A site made largely of the outer faces of helices poses a problem of mixed chemistry: a binder has to cover the nonpolar patches while accommodating the charged side chains that stand among them. The target here, an isochorismatase-like domain-containing protein from an Acidimicrobiaceae bacterium, presented such a surface to a minibinder of 64 residues. All structures and binding outcomes were computed, and none was checked by experiment.

Target sequence: MLEKVSAEQYPWPIIGTFDIARCALLSIDFQVEYCAPDGYFADLGIDTAHIRSVLGPVAEVLETARSAGMLVVHTREGFRADLSDCPPTKVARAVERGHPMGREGRYGRLLVQGEPGWQIVDSVAPAPGEWVVDKPGQGAFYSTDLDLRLRNRGVDLLVIMGTTADCCVSSTIREANDRGYDCLVLTDCVADVSESRTDSTLDSFRINPLGTTAQRSVFLAALQ

Starting binder sequence: GLTKAQKIARLEAMFAHQMSIIKRAVHRMYKNGLITEEEEPQEVARHRAKDQAVLAEQIRAVLA

Backbone model:
Amino acid sequence: MLEKVSAEQYPWPIIGTFDIARCALLSIDFQVEYCAPDGYFADLGIDTAHIRSVLGPVAEVLETARSAGMLVVHTREGFRADLSDCPPTKVARAVERGHPMGREGRYGRLLVQGEPGWQIVDSVAPAPGEWVVDKPGQGAFYSTDLDLRLRNRGVDLLVIMGTTADCCVSSTIREANDRGYDCLVLTDCVADVSESRTDSTLDSFRINPLGTTAQRSVFLAALQ
Amino acid sequence: GLTKAQKIARLEAMFAHQMSIIKRAVHRMYKNGLITEEEEPQEVARHRAKDQAVLAEQIRAVLA
């Protein structure tokens, strides 16, 4: 008898049955600069409360996945100190916004690897043995070894959490879809800069299935 | 198999366990300066209300 998660668009996974060995949990870019009430997003005039509102649910999924022995992968967006891996167009756009990459701020140099603001917030931080992918792009696959390591592990199922929904989460899902991963997006563990933007982004994934969606409780029931 | 009452008791136990995890995570958010002392109980209450609504739907499905 095949066992699947009762997700919104189709029973997940679409091929075969749910097996923890096929699966990785992706926790995307829950970094201090994006989550903190006084970080980079706050400096841009963004109310980060919605992003913080998913951190409790994210912590729950992380703890449950760890107890089940599931592979956990965290991502961090960031650049070398000399910004050599930051595209010139991104550098220029950040200048136009008044917050150049690498400028000094409350949490160190903006999105420079190793700075306090670049780190994942403590409440959802990596545990020993979990994978951490440092990425210069919005998507988790561009210019990283993630695809190679997942394939070597026999992983073809991805459970997605992260921020922001329209940016790093969306880019990662689209990169994963092109590579043949079957994504399950946890709708209450993904955030954009507002609830309405989160809903709009999630709705775009529902129209033409680049993956499927579920509340975390539906996924967590399958781990029991 | 499980009776309807047994299924409901398991859902309620899972809800309580999940809430204990959320409470610890929210407390760590306070300790690390992401939320204030006043915001901590408000954040927990908001999550409890959302999760209670999900639990109610799950119980309704068992009883149907």

In the starting model, the binder's first helix ran past target Glu60, Glu63 and Asp122, with binder Arg24 forming a salt bridge to Glu63. The following loop set Leu34 against target Ala36 and Val121, and the second helix paired Asp51 with target Arg216. Each mutant was compared with the parent sequence, meaning the best design up to that point.

Within the binder, the Glu43Met change sharply decreased predicted affinity. Glu43, on the second helix, had only grazed target Arg52 and Ser53, yet with methionine there the binder had no reliable placement. The edit removed a negative charge near an arginine, but so slight a contact did not explain the size of the loss.

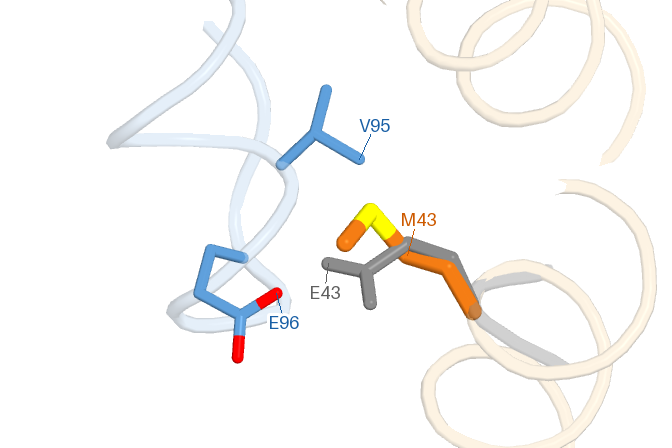
Glu43Met is shown with the old binder laid onto the new pose, the old side chain in gray, the new one in orange, and target Val95 and Glu96 in blue. These views use one predicted model apiece and draw its polar contacts as dashes; the discussion ignores those that don't recur across predictions.

The predicted outcome for Leu34Ile, relative to the parent sequence, was a large loss. Leu34 had rested on target Ala36 and Val121 while its backbone hydrogen-bonded to target Arg52; the mutant gave no dependable complex. Isoleucine is about as hydrophobic as leucine but branches nearer the backbone, so this loop position probably depended on shape.

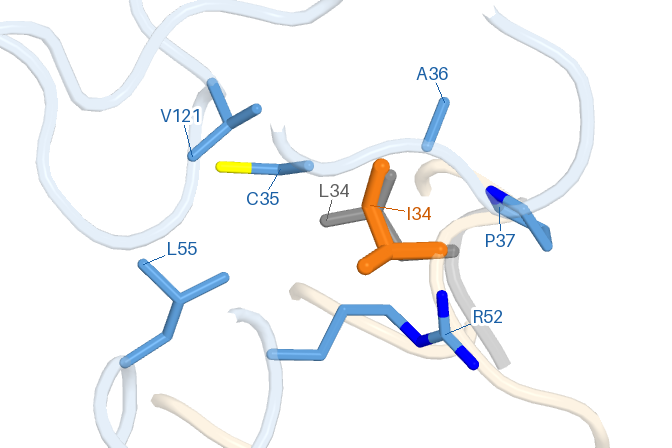
Leu34Ile is shown among target Cys35, Ala36, Pro37, Arg52, Leu55 and Val121.

Following Asn32Asp, the target was predicted to be bound better than by the parent sequence. Asn32, late in the first helix, had hydrogen-bonded to target Asp122. Aspartate stayed against that residue but gave up the bond and brought like charges together, so the local contacts did not account for the gain. The edit was carried forward.

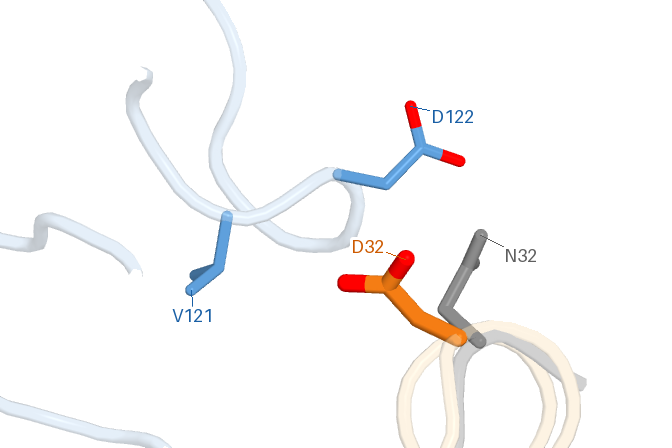
Asn32Asp is shown beside target Val121 and Asp122.

The modelled complex bearing Glu43Asn was likely much looser than that of the parent sequence. A shorter, neutral amide replaced the carboxylate at the fringe of target Arg52 and Ser53, and the binder's position became uncertain. As with methionine, the faint original contacts offered little explanation.

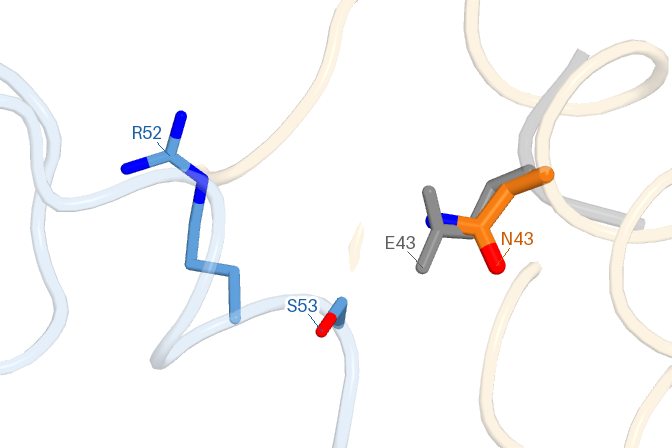
Glu43Asn is shown with target Arg52 and Ser53.

For this binder, Ala25Leu greatly hindered predicted binding. The methyl group of Ala25, on the first helix, had lain just within reach of target Gly56, Ala59 and Ser123, and the mutant could not be placed with confidence. A lightly contacting alanine can mark a close approach of backbones, and leucine probably needed more room than was available.

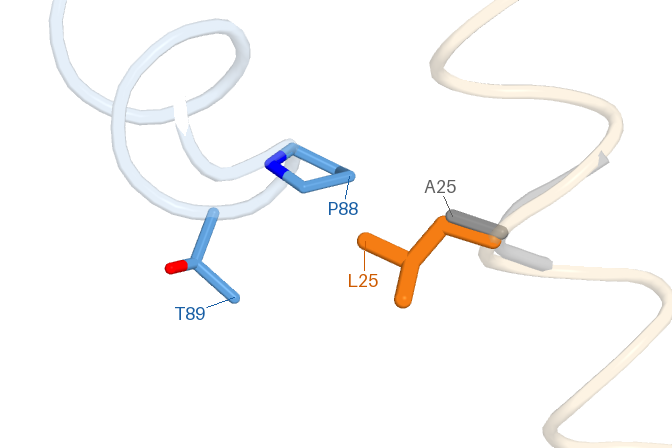
Ala25Leu is shown with target Pro88 and Thr89, the old binder laid onto the new pose.

The combined change Ala25Leu/Glu43Gln/Asp51Pro strongly decreased computed affinity. It repeated the bulky leucine, neutralized binder position 43, and replaced the salt-bridge partner of target Arg216 with a proline, which tends to disrupt helices. No trustworthy arrangement emerged. Since Ala25Leu had done comparable harm alone, the costs of the other edits remained unknown.

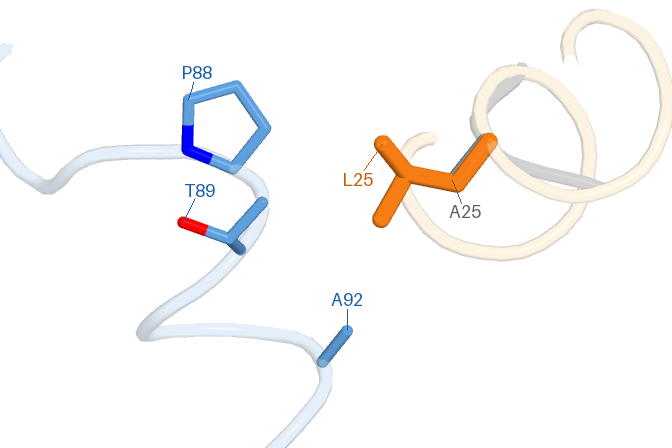
Ala25Leu in the triple mutant is shown with target Pro88, Thr89 and Ala92, the old binder laid onto the new pose.

For Gln18His/Arg28Lys/Ile35Glu, the computed result was a large loss against the parent sequence. On the first helix, Gln18 had hydrogen-bonded to target Glu60 and Arg28 had leaned on target Ser123, while Ile35 in the loop had brushed target Arg52. The mutant had no well-defined binding mode, and the blame could not be divided among its edits.

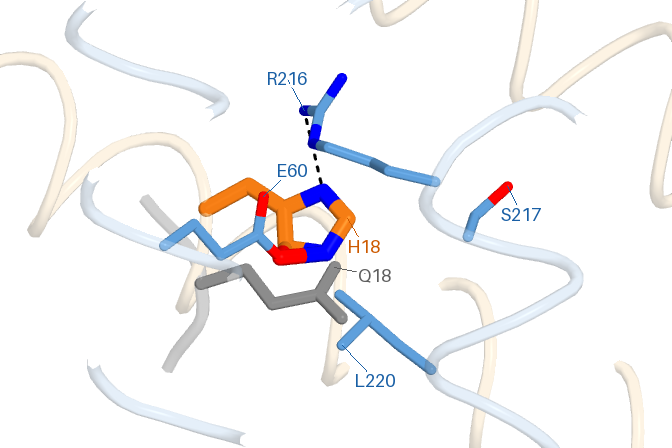
Gln18His is shown with target Glu60, Arg216, Ser217 and Leu220.

After Gln18Gly, the target was expected to be bound far better than by the parent sequence. Removing the side chain abolished the hydrogen bond to target Glu60 and left only a glancing contact, while binder Met14, one helical turn away, gained packing against target Leu220. Glycine usually costs helix stability, but here it may have let the helix settle more closely on the target. The edit joined Asn32Asp in the parent sequence.

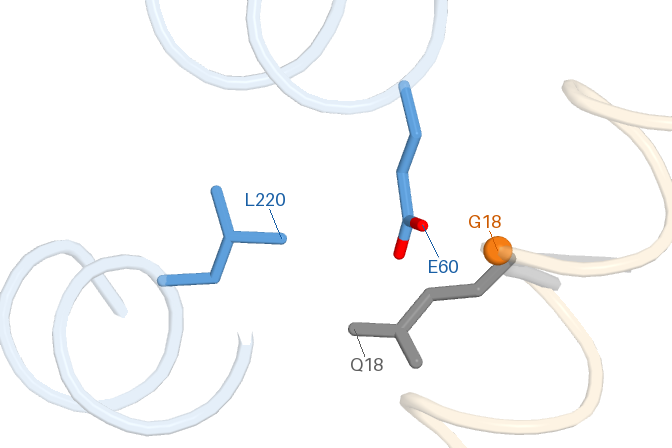
Gln18Gly is shown with target Glu60 and Leu220.

The complex bearing Ile22Arg was predicted to be much looser. Ile22, on the first helix, had covered target Gly56. Arginine reached further, to target Pro57 and a salt bridge with Glu60, but it also came near the positive charge of target Arg216. That repulsion, together with the cost of taking a charged group out of water, may have outweighed the new pairing.

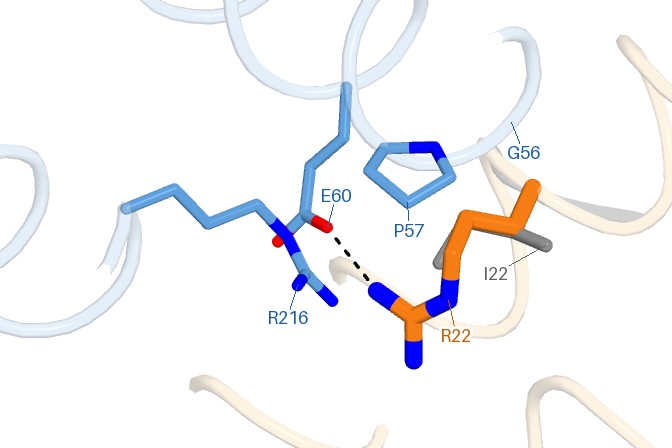
Ile22Arg is shown with target Gly56, Pro57, Glu60 and Arg216.

Asp32Leu severely hindered modelled binding. It removed the like-charge contact between binder Asp32 and target Asp122, an apparent improvement, yet no credible complex resulted. Asparagine and aspartate had both been accommodated, which suggested that this position suited a small polar group better than a hydrocarbon of similar shape.

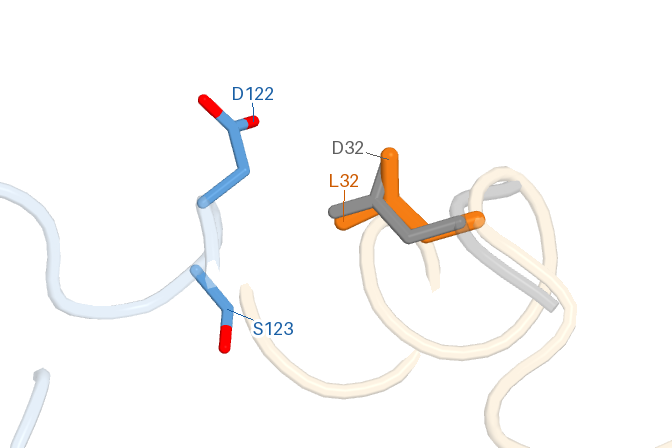
Asp32Leu is shown beside target Asp122 and Ser123.

The Gly18Ala/Lys50Asn/Gln52Glu change decreased the binder's predicted affinity. The added methyl group at position 18 pressed on target Glu60, and binder Met14 lost its contact with target Leu220. Positions 50 and 52, on the second helix, had no lasting contact with the target before or after. Alanine was thus the natural suspect, although this mutant did not isolate it.

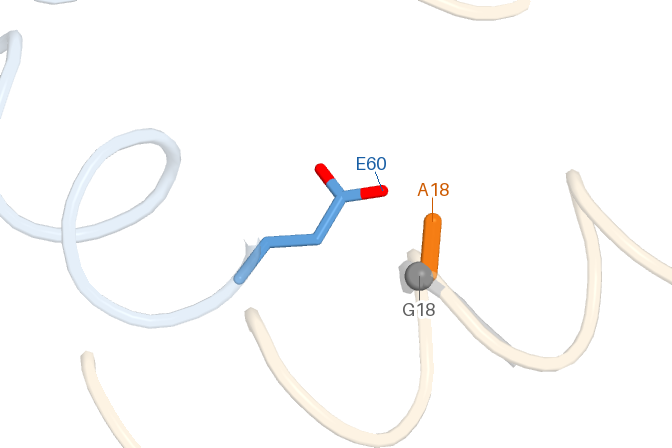
Gly18Ala is shown with target Glu60.

Compared with the parent sequence, Gly18Trp brought a large loss in computed binding. The largest side chain now stood where glycine had scarcely met target Glu60, and the binder no longer docked reliably. The indole ring presumably could not fit between the helix and the target.

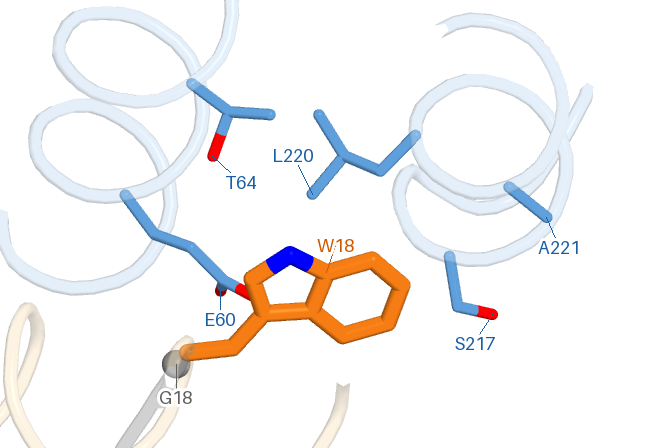
Gly18Trp is shown among target Glu60, Thr64, Ser217, Leu220 and Ala221.

Following Met29Trp, the target was predicted to be bound far worse. Met29, on the first helix, had lain against target Arg52 and Leu55, whereas the mutant found no convincing position. Methionine can bend to follow a surface, and the broad, rigid ring of tryptophan was probably too large for the same space.

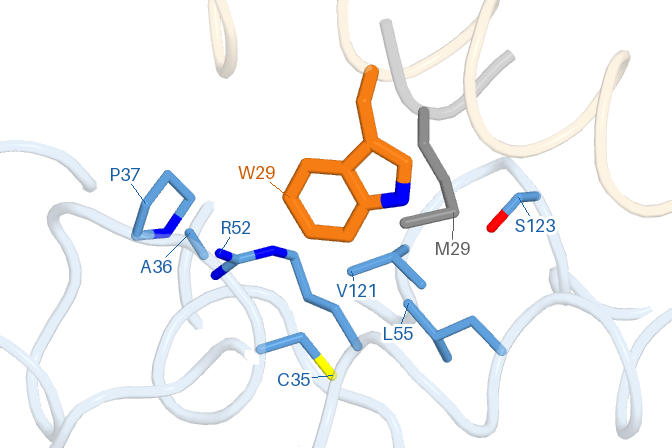
Met29Trp is shown with target residues including Ala36, Arg52, Leu55, Val121 and Ser123.

The modelled complex with Gly18Ala/Met29Gln/Gln42Glu was likely far looser than with the parent sequence. Ala18 again bore on target Glu60, and Gln29 kept target Leu55 but lost Arg52; position 42, on the second helix, made no persistent contact in either form. Elsewhere, binder Met14 parted from target Gln224 while binder Val54 gained contact with target Gln215. This hinted at a shift of the binder that could not be assigned to any single edit.

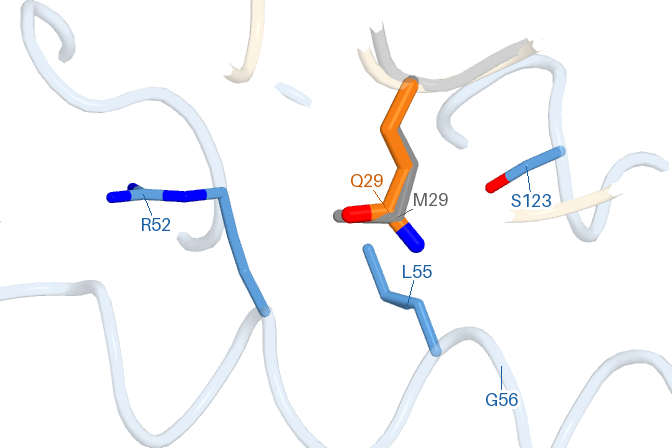
Met29Gln is shown with target Arg52, Leu55, Gly56 and Ser123.

For this binder, Gly18Asn strongly hindered predicted binding. Asparagine restored a hydrogen bond and close contact with target Glu60, while binder Met14 lost target Leu220, much as with the original glutamine. Room at position 18 appeared to be worth more than the hydrogen bond.

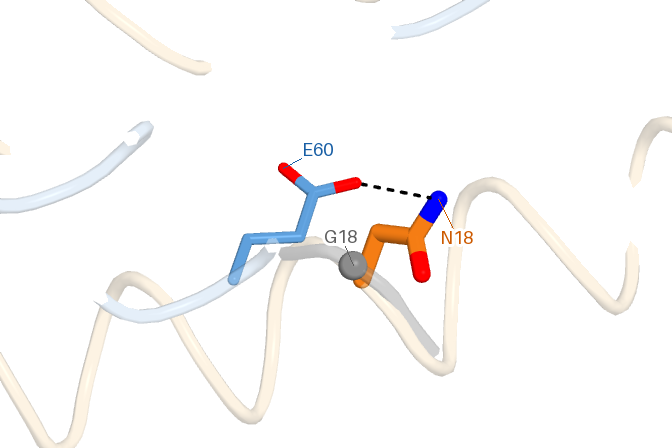
Gly18Asn is shown with target Glu60.

The Glu43Ser/His47Gln/Val54Thr change, all within the second helix, increased predicted affinity. Ser43 had no regular contact with the target, Gln47 stayed on target Pro57 without histidine's hydrogen bond to the backbone of target Ser53, and Thr54 skimmed target Gln215 and Ser217 as valine had. These contacts did not explain the gain or single out an edit, but they showed that a negative charge at position 43 was dispensable in this combination. All three edits were carried forward.

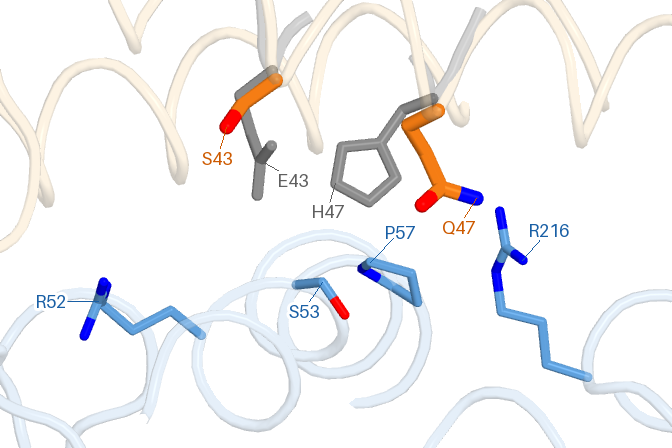
His47Gln and Glu43Ser are shown with target Arg52, Ser53, Pro57 and Arg216.

The predicted outcome for Met29Asp was about even with the parent sequence. Aspartate gave up methionine's packing against target Arg52 and Leu55 and hydrogen-bonded to target Ser123, while binder Arg28 gained a salt bridge with target Asp122. The polar contacts plausibly made up for the lost packing. The parent sequence kept Met29.

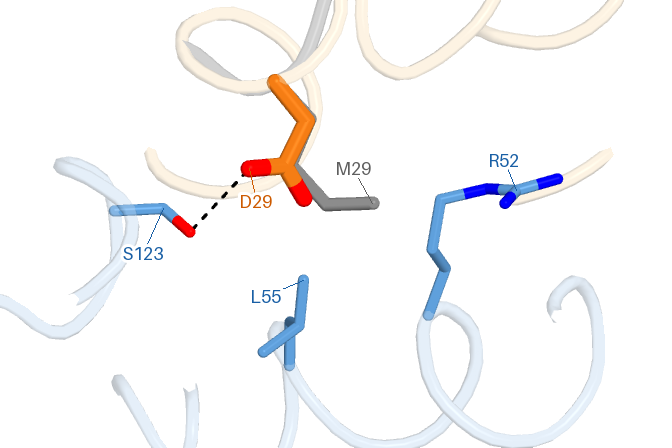
Met29Asp is shown with target Arg52, Leu55 and Ser123.

With Met14Leu, the target was expected to be bound about as well as by the parent sequence. Leucine at this first-helix position kept target Ala221 and Gln224 but lost Leu220, and the edit was not adopted. The Leu220 contact, which had come and gone with edits at binder position 18, may therefore have been more a sign of close approach than a source of affinity.

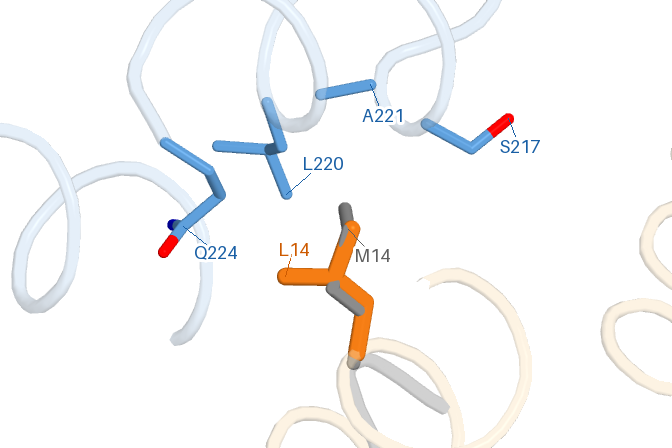
Met14Leu is shown with target Ser217, Leu220, Ala221 and Gln224.

The best design overall carried Gln18Gly/Asn32Asp/Glu43Ser/His47Gln/Val54Thr. Its interface was modelled with confidence, and its predicted binding was far better than that of the starting binder.

Final binder sequence: GLTKAQKIARLEAMFAHGMSIIKRAVHRMYKDGLITEEEEPQSVARQRAKDQATLAEQIRAVLA

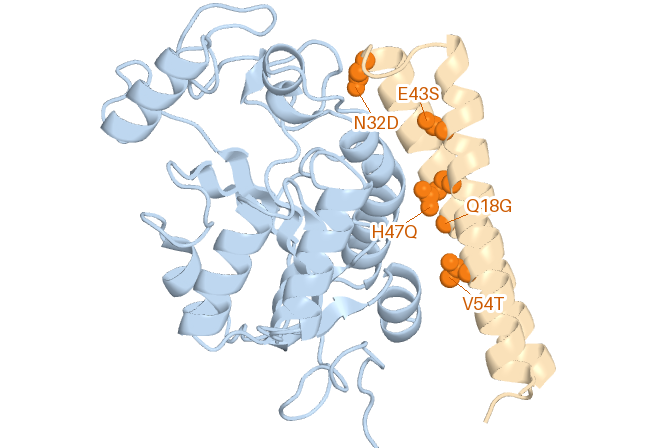
The whole final complex is shown with the target in pale blue, the binder in pale orange, and the side chains that differ from the start as orange spheres.

The predictions favored an interface carried mainly by the binder's first helix and the adjoining loop. Nonpolar side chains supplied the packing: methionine or leucine at position 14 against target Ala221 and Gln224, Ile21 across target Ala59, Glu60 and Glu63, Ile22 over target Gly56, and Leu34 on target Ala36 and Val121. Between them, the models preferred very little bulk, with glycine at 18 and alanine at 25. Position 29 accepted either methionine's packing or aspartate's hydrogen bonding, and position 32 did best with aspartate despite the nearby target Asp122. Salt bridges from binder Arg24 to target Glu63 and from binder Asp51 to target Arg216 were retained, though never tested alone, and the polar set of Ser43, Gln47 and Thr54 on the second helix was favored as a group.

The predictions argued against added bulk at binder positions 18 and 25, arginine at 22, tryptophan at 29, leucine at 32, isoleucine at 34, and methionine or asparagine as a lone edit at 43. Around target Glu60 in particular, leaving space appeared to serve modelled binding better than adding a hydrogen bond or a salt bridge.